Antibody variants against a DUF2024 family protein

The target, a DUF2024 family protein from Pseudomonadaceae: MEVKIFDTHVRTRDGRYLHFDVLVTEELGARAGEFARRWLAGRGIDEADISQGHCSYCHSEIATAEVAEAIRLHGHYILPLEGC

The starting antibody Fv (heavy and light residues are prefixed H: and L:, target residues are unprefixed, and each chain is numbered sequentially): VH: QITLKESGPTLVKPTQTLTLTCTFSGFSISAFAMTASWIRQPPGKALEWLASIDWEDDKYYNPSLKSRLTVTKDTSKNQVVLTMTNMDPVDTATYYCARLDYSDSDYWGQGTLVTVSS VL: DIQMTQSPSSLSTSVGDRVTITCRASQDVRKYVAWYQQKPGKAPKLLIYDATNLHSGVASRFSGSGSGTDFTFTISSLQPEDVATYFCQQSYSYPLTFGQGTKLEIK

The predicted pose of the binder on its target:
């Protein structure tokens, strides 16, 4: 299974920095930012709390078993990298 | 309170270009991960998605209408603008702008009826 | 493009009755189906998202089920204020596509 990786960087108004990837299949690439926002909301970070944000396609790779299962169930996977 | 309001002409002649504006209040169109969409509904018929534009200025168009559609943002006015060329009587519809998040943050404008006739 | 085929096209029933509306996607859309209510002269109102999740402030008599290609929308006990047209919509991939609608009336 090939996945697209969207490199996501968010700064909050209170000074937090979060770096994470949104992994999706081709069909859901246009919704990567939406998945990022939903994930942040689930962590108590609403859109009003965000001062800067980027979510951009970086590259594609072959999914691991964990990522492939998440894609099968939910259509996306969030990979926390920094500040998460 | 977040609201969306469509504005533009309500009567257009065949072959003319339609320009519609969606004004966002209570919310910035530049907010992270915001996507604005244009959807139309001919009288008594199904909704048809036209175009979307996101916070990074990426644009998505209905393939059947792509050659006729342009969507842009004017961040200084907090507006999203749809342009549709070569209007025809079959394009008579109510045109909606919407922020579609498929969650508690979904918002629709009230819509504007555009009639295309001589 | 993913077609959404909705059934029935119209339905007339009594207050208190159970209402069932179905929607079939021409391709697997996972859970990415929404259900909307639309009253004459008004914009659609989101009722159900991700096939099963009740939108905030929506009455508990509304529910959704299904995944993949077959989806069902249910009103457990029809109320007078539920007279409207109901639409399914897939958000799995562009172009976003809507069902043709079900016009619900009370006898």
């Amino acid at each position: 299974m090939e996945v697209k990786i969207f490199d996501t960087h968010v700064r909050t108004r209170d000074g937090r920095y979060l770096h994470f990837d949104v992994l999706v299949t081709e069909e859901l690439g246009a919704r990567a930012g939406e998945f990022a926002r939903r994930w942040l909301a689930g962590r108590g970070i609403d859109e009003a709390d965000i001062s800067q944000g980027h979510c951009s396609y970086c590259h594609s790779e072959i999914a691991t078993a964990e990522v492939a299962e998440a894609i099968r169930l939910h259509g996306h996977y969030i990979l926390p990298l920094e500040g998460c | 309170q977040i609201t969306l309001k469509e504005s533009g002409p309500t009567l257009v002649k065949p072959t003319q270009t339609l320009t519609l504006t969606c004004t966002f209040s209570g919310f910035s169109i530049s907010a992270f991960a915001m996507t604005a969409s244009w959807i139309r509904q001919p009288p008594g018929k199904a909704l048809e998605w036209l175009a979307s534009i996101d916070w990074e200025d990426d644009k998505y168009y209905n393939p059947s209408l792509k050659s006729r559609l342009t969507v842009t943002k004017d961040t200084s006015k907090n507006q999203v603008v749809l342009t549709m060329t070569n209007m025809d009587p079959v394009d008579t519809a109510t045109y909606y702008c919407a922020r579609l998040d498929y969650s508690d943050s979904d918002y629709w404008g009230q819509g504007t009826l555009v009639t295309v006739s001589s | 493009d993913i077609q959404m085929t909705q059934s029935p096209s119209s339905l007339s029933t009594s207050v208190g009755d159970r209402v069932t509306i179905t929607c079939r996607a021409s391709q697997d859309v996972r859970k990415y189906v929404a259900w909307y209510q639309q009253k004459p002269g008004k914009a659609p109102k989101l009722l159900i998202y991700d096939a099963t999740n009740l939108h905030s402030g929506v009455a508990s008599r509304f529910s959704g089920s299904g995944s993949g290609t077959d989806f069902t929308f249910t009103i457990s006990s029809l109320q007078p204020e539920d007279v409207a047209t109901y639409f399914c919509q897939q958000s799995y991939s562009y172009p976003l596509t809507f069902g043709q609608g079900t016009k619900l009336e009370i006898k």

All structures and binding effects here are model predictions, and experiments might show something different.

Problem: What does H:W55E, in CDR-H2, do to the starting design?

Solution: It gives a predicted gain in binding. The tryptophan rests against G33 in a target helix, whereas the glutamate only grazes H54 and C55. Elsewhere, H:F32 picks up T8 and L:D50 forms a salt bridge with R31, so the benefit may be indirect. This variant becomes the template, the running best on which new variants are built and judged.

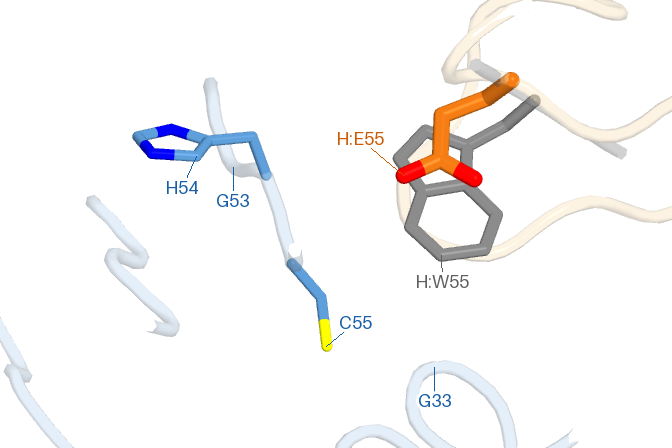
H:W55E near target G33, G53, H54 and C55, with the old side chain gray, the new one orange and target residues blue. Dashes in these pictures mark polar contacts in a single prediction; the text goes by what most predictions agree on, which may be fewer bonds.

Problem: How does the template respond to H:A33Q in CDR-H1 with L:D50W in CDR-L2?

Solution: The pair is predicted to impair binding severely. In the template, H:A33 fits against G33 and makes a backbone hydrogen bond to R37, while L:D50 pairs with R31 and R38. Glutamine needs more room, and tryptophan cannot form salt bridges. Either could be responsible, but the variant cannot be placed reliably on the target.

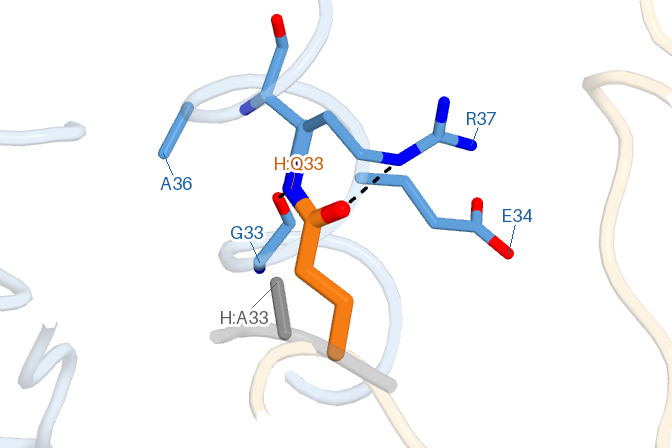
H:A33Q with target G33, E34, A36 and R37.

Problem: What if H:A33W is combined with L:S91T in CDR-L3?

Solution: The result is a far poorer predicted binder, with no dependable binding geometry. Tryptophan may be too bulky for the alanine's place against G33, and threonine's extra methyl group may disturb the hydrogen bonds from L:S91 to R31. Their effects cannot be separated.

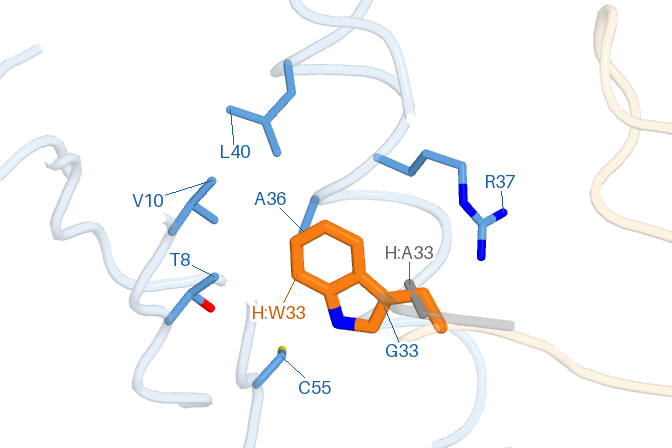
H:A33W with target T8, V10, G33, A36, R37, L40 and C55.

Problem: How does H:A33D fare on its own?

Solution: It is predicted to destabilize the complex. The new contacts look attractive and do not explain this: aspartate stays against G33, forms a salt bridge with R37 and hydrogen-bonds to the backbone of E34. Perhaps burying a charge near that acidic residue costs more than it returns. L:D50 also ends up close to the like charge of E34.

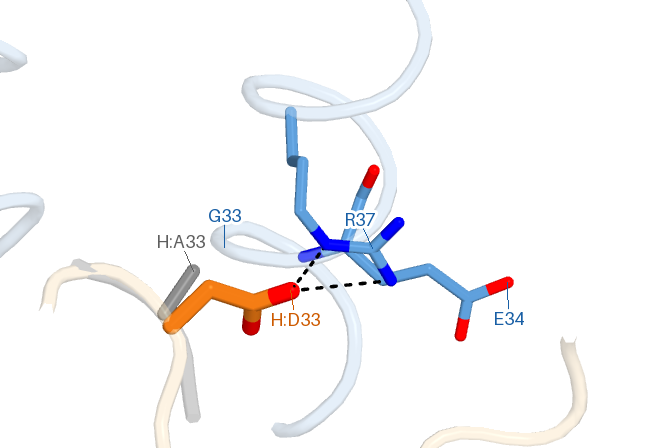
H:A33D with target G33, E34 and R37.

Problem: What follows from H:D101S in CDR-H3 together with L:D50I?

Solution: A large predicted loss follows. Both mutations remove acids that pair with target arginines, H:D101 with R37 and L:D50 with R31 and R38. The variant's placement is uncertain, but the result suggests that this basic patch needs at least one of those negative charges.

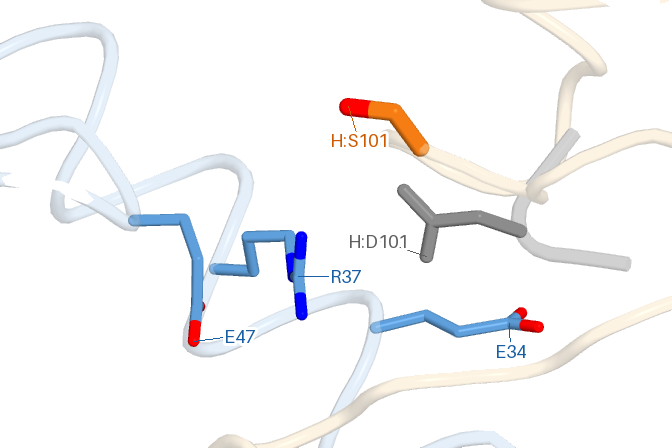
H:D101S with target E34, R37 and E47.

Problem: What is the effect of H:F32E in CDR-H1 plus H:Y102L in CDR-H3?

Solution: They are predicted to destabilize the complex greatly. The template's H:F32 ring nestles among T8, V10, A36, L40, I50, G53, H54 and C55, a largely nonpolar site that probably suits glutamate badly. H:Y102, which makes a backbone hydrogen bond to R38, changes too, and no trustworthy structure is available to apportion the blame.

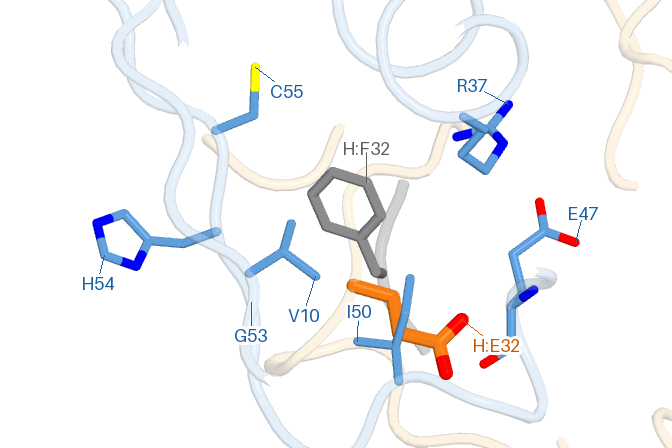
H:F32E with target V10, R37, E47, I50, G53, H54 and C55.

Problem: How do L:R30G in CDR-L1 and L:Y92R in CDR-L3 compare with the template?

Solution: They make a poorer predicted binder. Glycine gives up the arginine's hydrogen bonds to the backbone of I71 and R72. L:R92 gains a salt bridge with E27 but lacks the tyrosine's packing against L28, and L:D50 lets go of R31. The new charge pair apparently does not cover these losses.

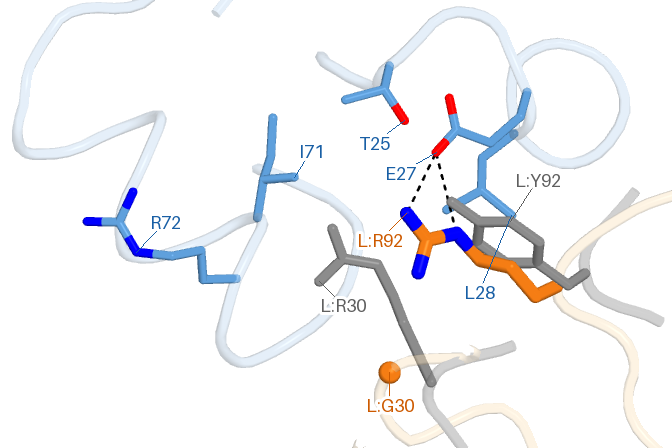
L:Y92R and L:R30G with target T25, E27, L28, I71 and R72.

Problem: What does L:S91D do alone?

Solution: It is predicted to impair binding. Aspartate keeps the backbone hydrogen bond to R31 and replaces serine's side-chain hydrogen bond with a salt bridge. However, L:D50 loses its own bridge to R31 and L:Y32 comes away from L28, so the added acid may be competing for the arginine and unsettling its neighbors.

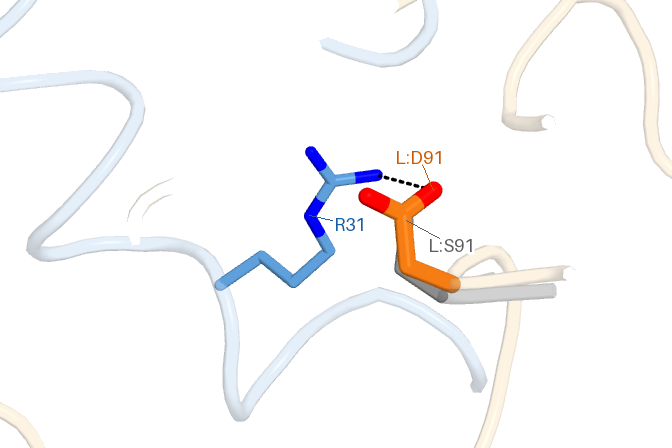
L:S91D with target R31.

Problem: What happens when H:A33Q is paired with H:Y60V in CDR-H2?

Solution: The predicted loss is large, and the antibody finds no convincing position on the target. Glutamine again enlarges the side chain facing G33, while valine may be too short to reach A30 as H:Y60 does. Crowding at H:33 would fit all the substitutions there so far, though this pair does not isolate it.

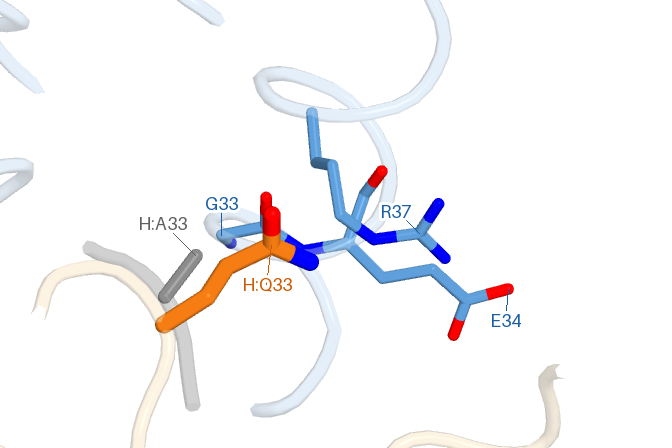
H:A33Q with target G33, E34 and R37.

Problem: Where does H:A33D with L:Y92A leave the design?

Solution: It is a poorer predicted binder than the template. H:D33 again engages R37 and the backbone of E34, while its neighbor H:F32 loses touch with V10. L:A92 only brushes E27 and L28, which the tyrosine ring covers. Lost packing on both chains may outweigh the new polar contacts.

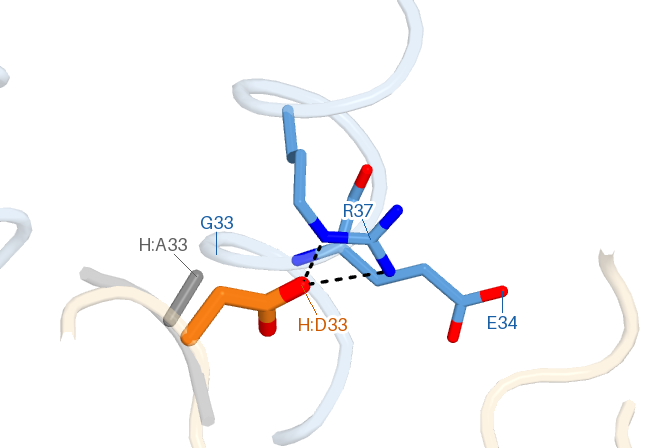
H:A33D beside target G33, E34 and R37.

Problem: What comes of removing hydroxyl groups through L:Y32F in CDR-L1 and L:S91A?

Solution: The combination is predicted to stabilize the complex. L:F32 gives up a hydrogen bond to the backbone of H74, but keeps the ring against L28, R31 and F35 and adds G75. L:A91 holds R31 through its backbone hydrogen bond alone. Elsewhere, H:E56 hydrogen-bonds to H54 and H:Y102 settles against R31, while L:D50 loses its bridge to R31. Closer packing may be worth more here than the hydroxyls, although neither mutation can be credited separately. Both enter the template.

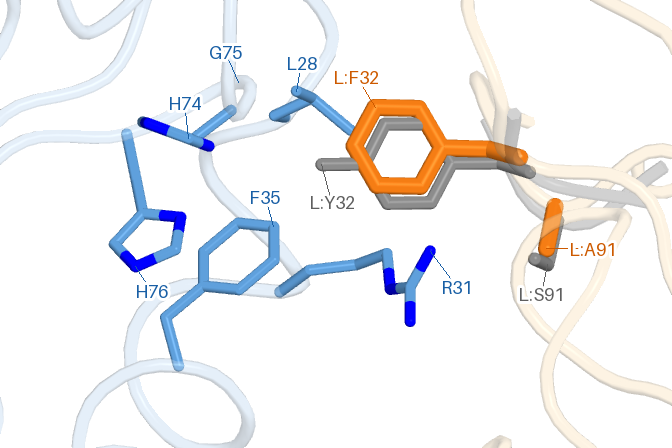
L:Y32F and L:S91A with target L28, R31, F35, H74, G75 and H76.

Problem: How does this template take H:F27W in CDR-H1 with L:F32L?

Solution: Binding is predicted to be strongly impaired. H:W27 stays against E47 and adds a hydrogen bond to it, but L:L32 retains only L28, losing R31, F35 and G75. The hydrogen bonds from H:E56 to H54 and from L:R30 to the I71 backbone also disappear. The missing ring at L:32 is a plausible cause, though the tryptophan may contribute.

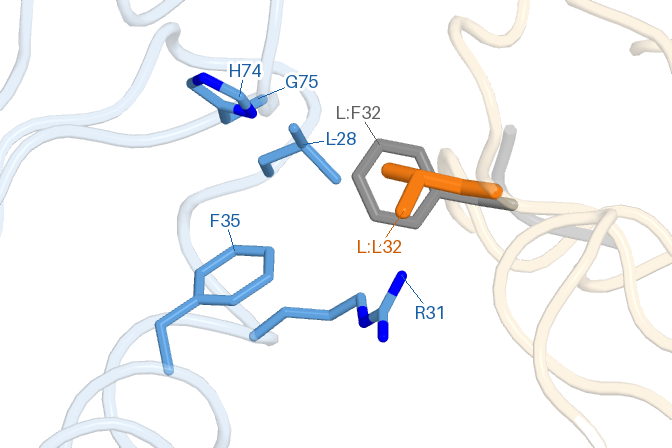
L:F32L with target L28, R31, F35, H74 and G75.

Problem: What about H:A31T in CDR-H1 together with L:R30I?

Solution: This variant is a better predicted binder. H:T31 reaches E47, where alanine has no lasting contact. L:I30 exchanges the arginine's hydrogen bond to the I71 backbone for glancing contact along I71 to G75. H:D101 gains a backbone hydrogen bond to R38 and L:S93 meets E27, while H:F32 leaves T8. The gain may be a sum of small adjustments, and both mutations are carried forward.

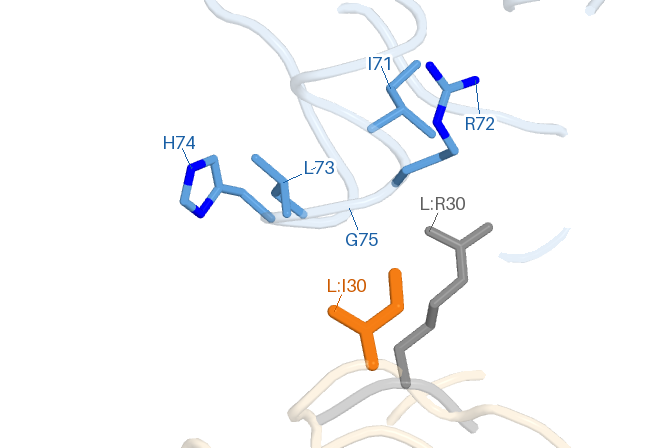
L:R30I with target I71, R72, L73, H74 and G75.

Problem: What results from H:R99F in CDR-H3 and L:S93R in CDR-L3?

Solution: The complex is predicted to be greatly destabilized. H:R99 forms a salt bridge with E47 despite lying near the positive R37. Phenylalanine lies against R37 without that repulsion, but forfeits the bridge. L:R93 scarcely reaches E27, against which the serine packs. H:D101 also loses its hydrogen bond to R38 and L:F32 its contact with R31, so the damage seems to extend beyond the mutated sites.

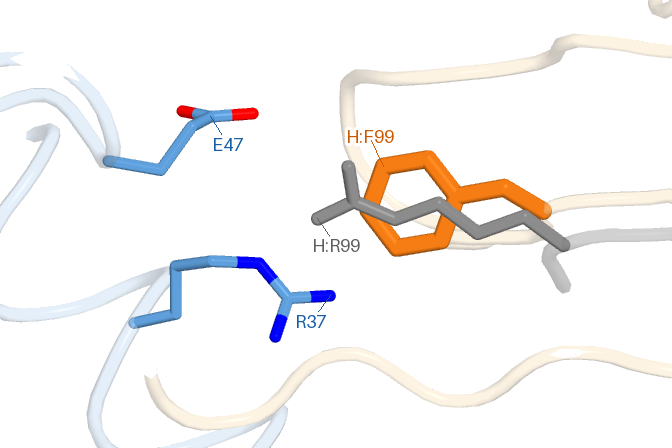
H:R99F with target R37 and E47.

Problem: And H:R99Y with L:K31I in CDR-L1?

Solution: These bring a predicted loss. Tyrosine hydrogen-bonds to R37 but leaves E47 without its salt bridge, and H:D101 now sits near that like charge. The contacts of H:D101 with R38 and L:S93 with E27 are lost as well. L:31 merely shifts a faint contact from H74 to L73, which makes the missing arginine the likelier cause.

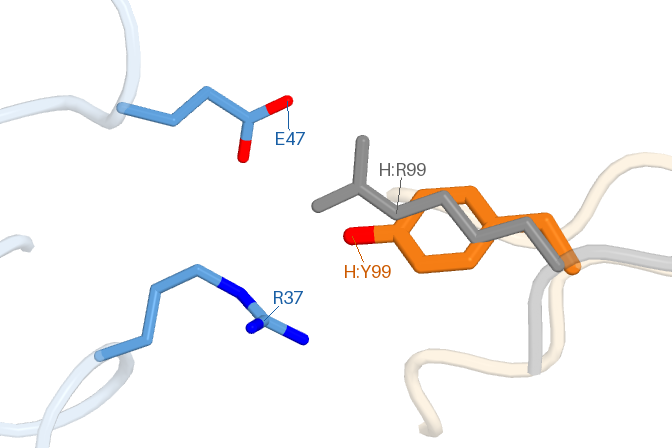
H:R99Y with target R37 and E47.

Problem: What do H:D54N and H:E55W, both in CDR-H2, do together?

Solution: Predicted binding is essentially unchanged, and the template is kept. Neither residue at H:54 contacts the target consistently. The restored tryptophan lies against G33 and C55, whereas the glutamate just skims G53. Glutamate's earlier advantage may therefore depend on the surrounding sequence, or H:D54N may offset its removal.

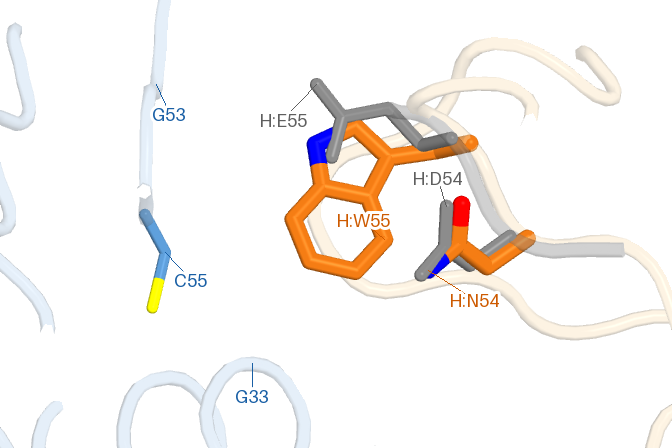
H:E55W and H:D54N with target G33, G53 and C55.

The best design overall carries H:A31T, H:W55E, L:R30I, L:Y32F and L:S91A, and is a far better predicted binder than the start, with a confidently modelled interface: VH: QITLKESGPTLVKPTQTLTLTCTFSGFSISTFAMTASWIRQPPGKALEWLASIDEEDDKYYNPSLKSRLTVTKDTSKNQVVLTMTNMDPVDTATYYCARLDYSDSDYWGQGTLVTVSS VL: DIQMTQSPSSLSTSVGDRVTITCRASQDVIKFVAWYQQKPGKAPKLLIYDATNLHSGVASRFSGSGSGTDFTFTISSLQPEDVATYFCQQAYSYPLTFGQGTKLEIK

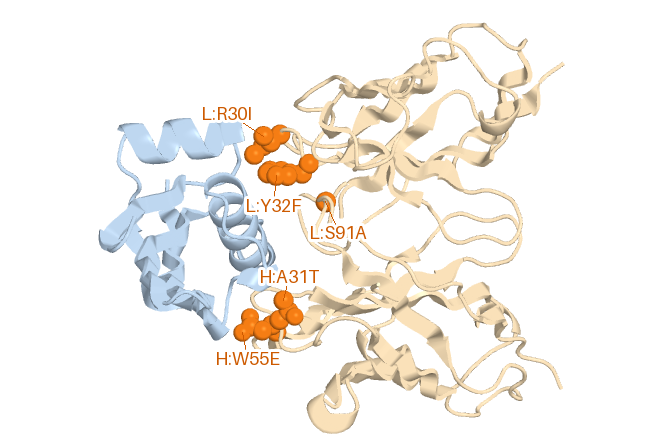
The final complex, with the target pale blue, the binder pale orange and side chains that differ from the start shown as orange spheres.

Against this target, the predictions favor aromatic rings on the nonpolar patches: H:F32 among V10, A36, I50 and G53 to C55, and L:F32 across L28, R31, F35, H74 and G75. Tyrosines extend the packing, with L:Y92 on E27 and L28, and H:Y60 and L:Y94 on A30. They also favor matched charges, namely H:D101 for R37, L:D50 for R38 and H:R99 for E47. Most of these preferences are inferred from contacts and paired mutations.

Where the antibody lies close to the helix running through R31, G33 and R37, small uncharged side chains fare best, with alanine at both H:33 and L:91. Threonine at H:31 and isoleucine at L:30 are favored as a pair, while the preference at H:55 is less firm. The predictions argue against adding bulk at H:33, removing the central rings or neutralizing the paired charges. They also disfavor aspartate at H:33 or L:91, where even a new salt bridge comes with poorer predicted binding.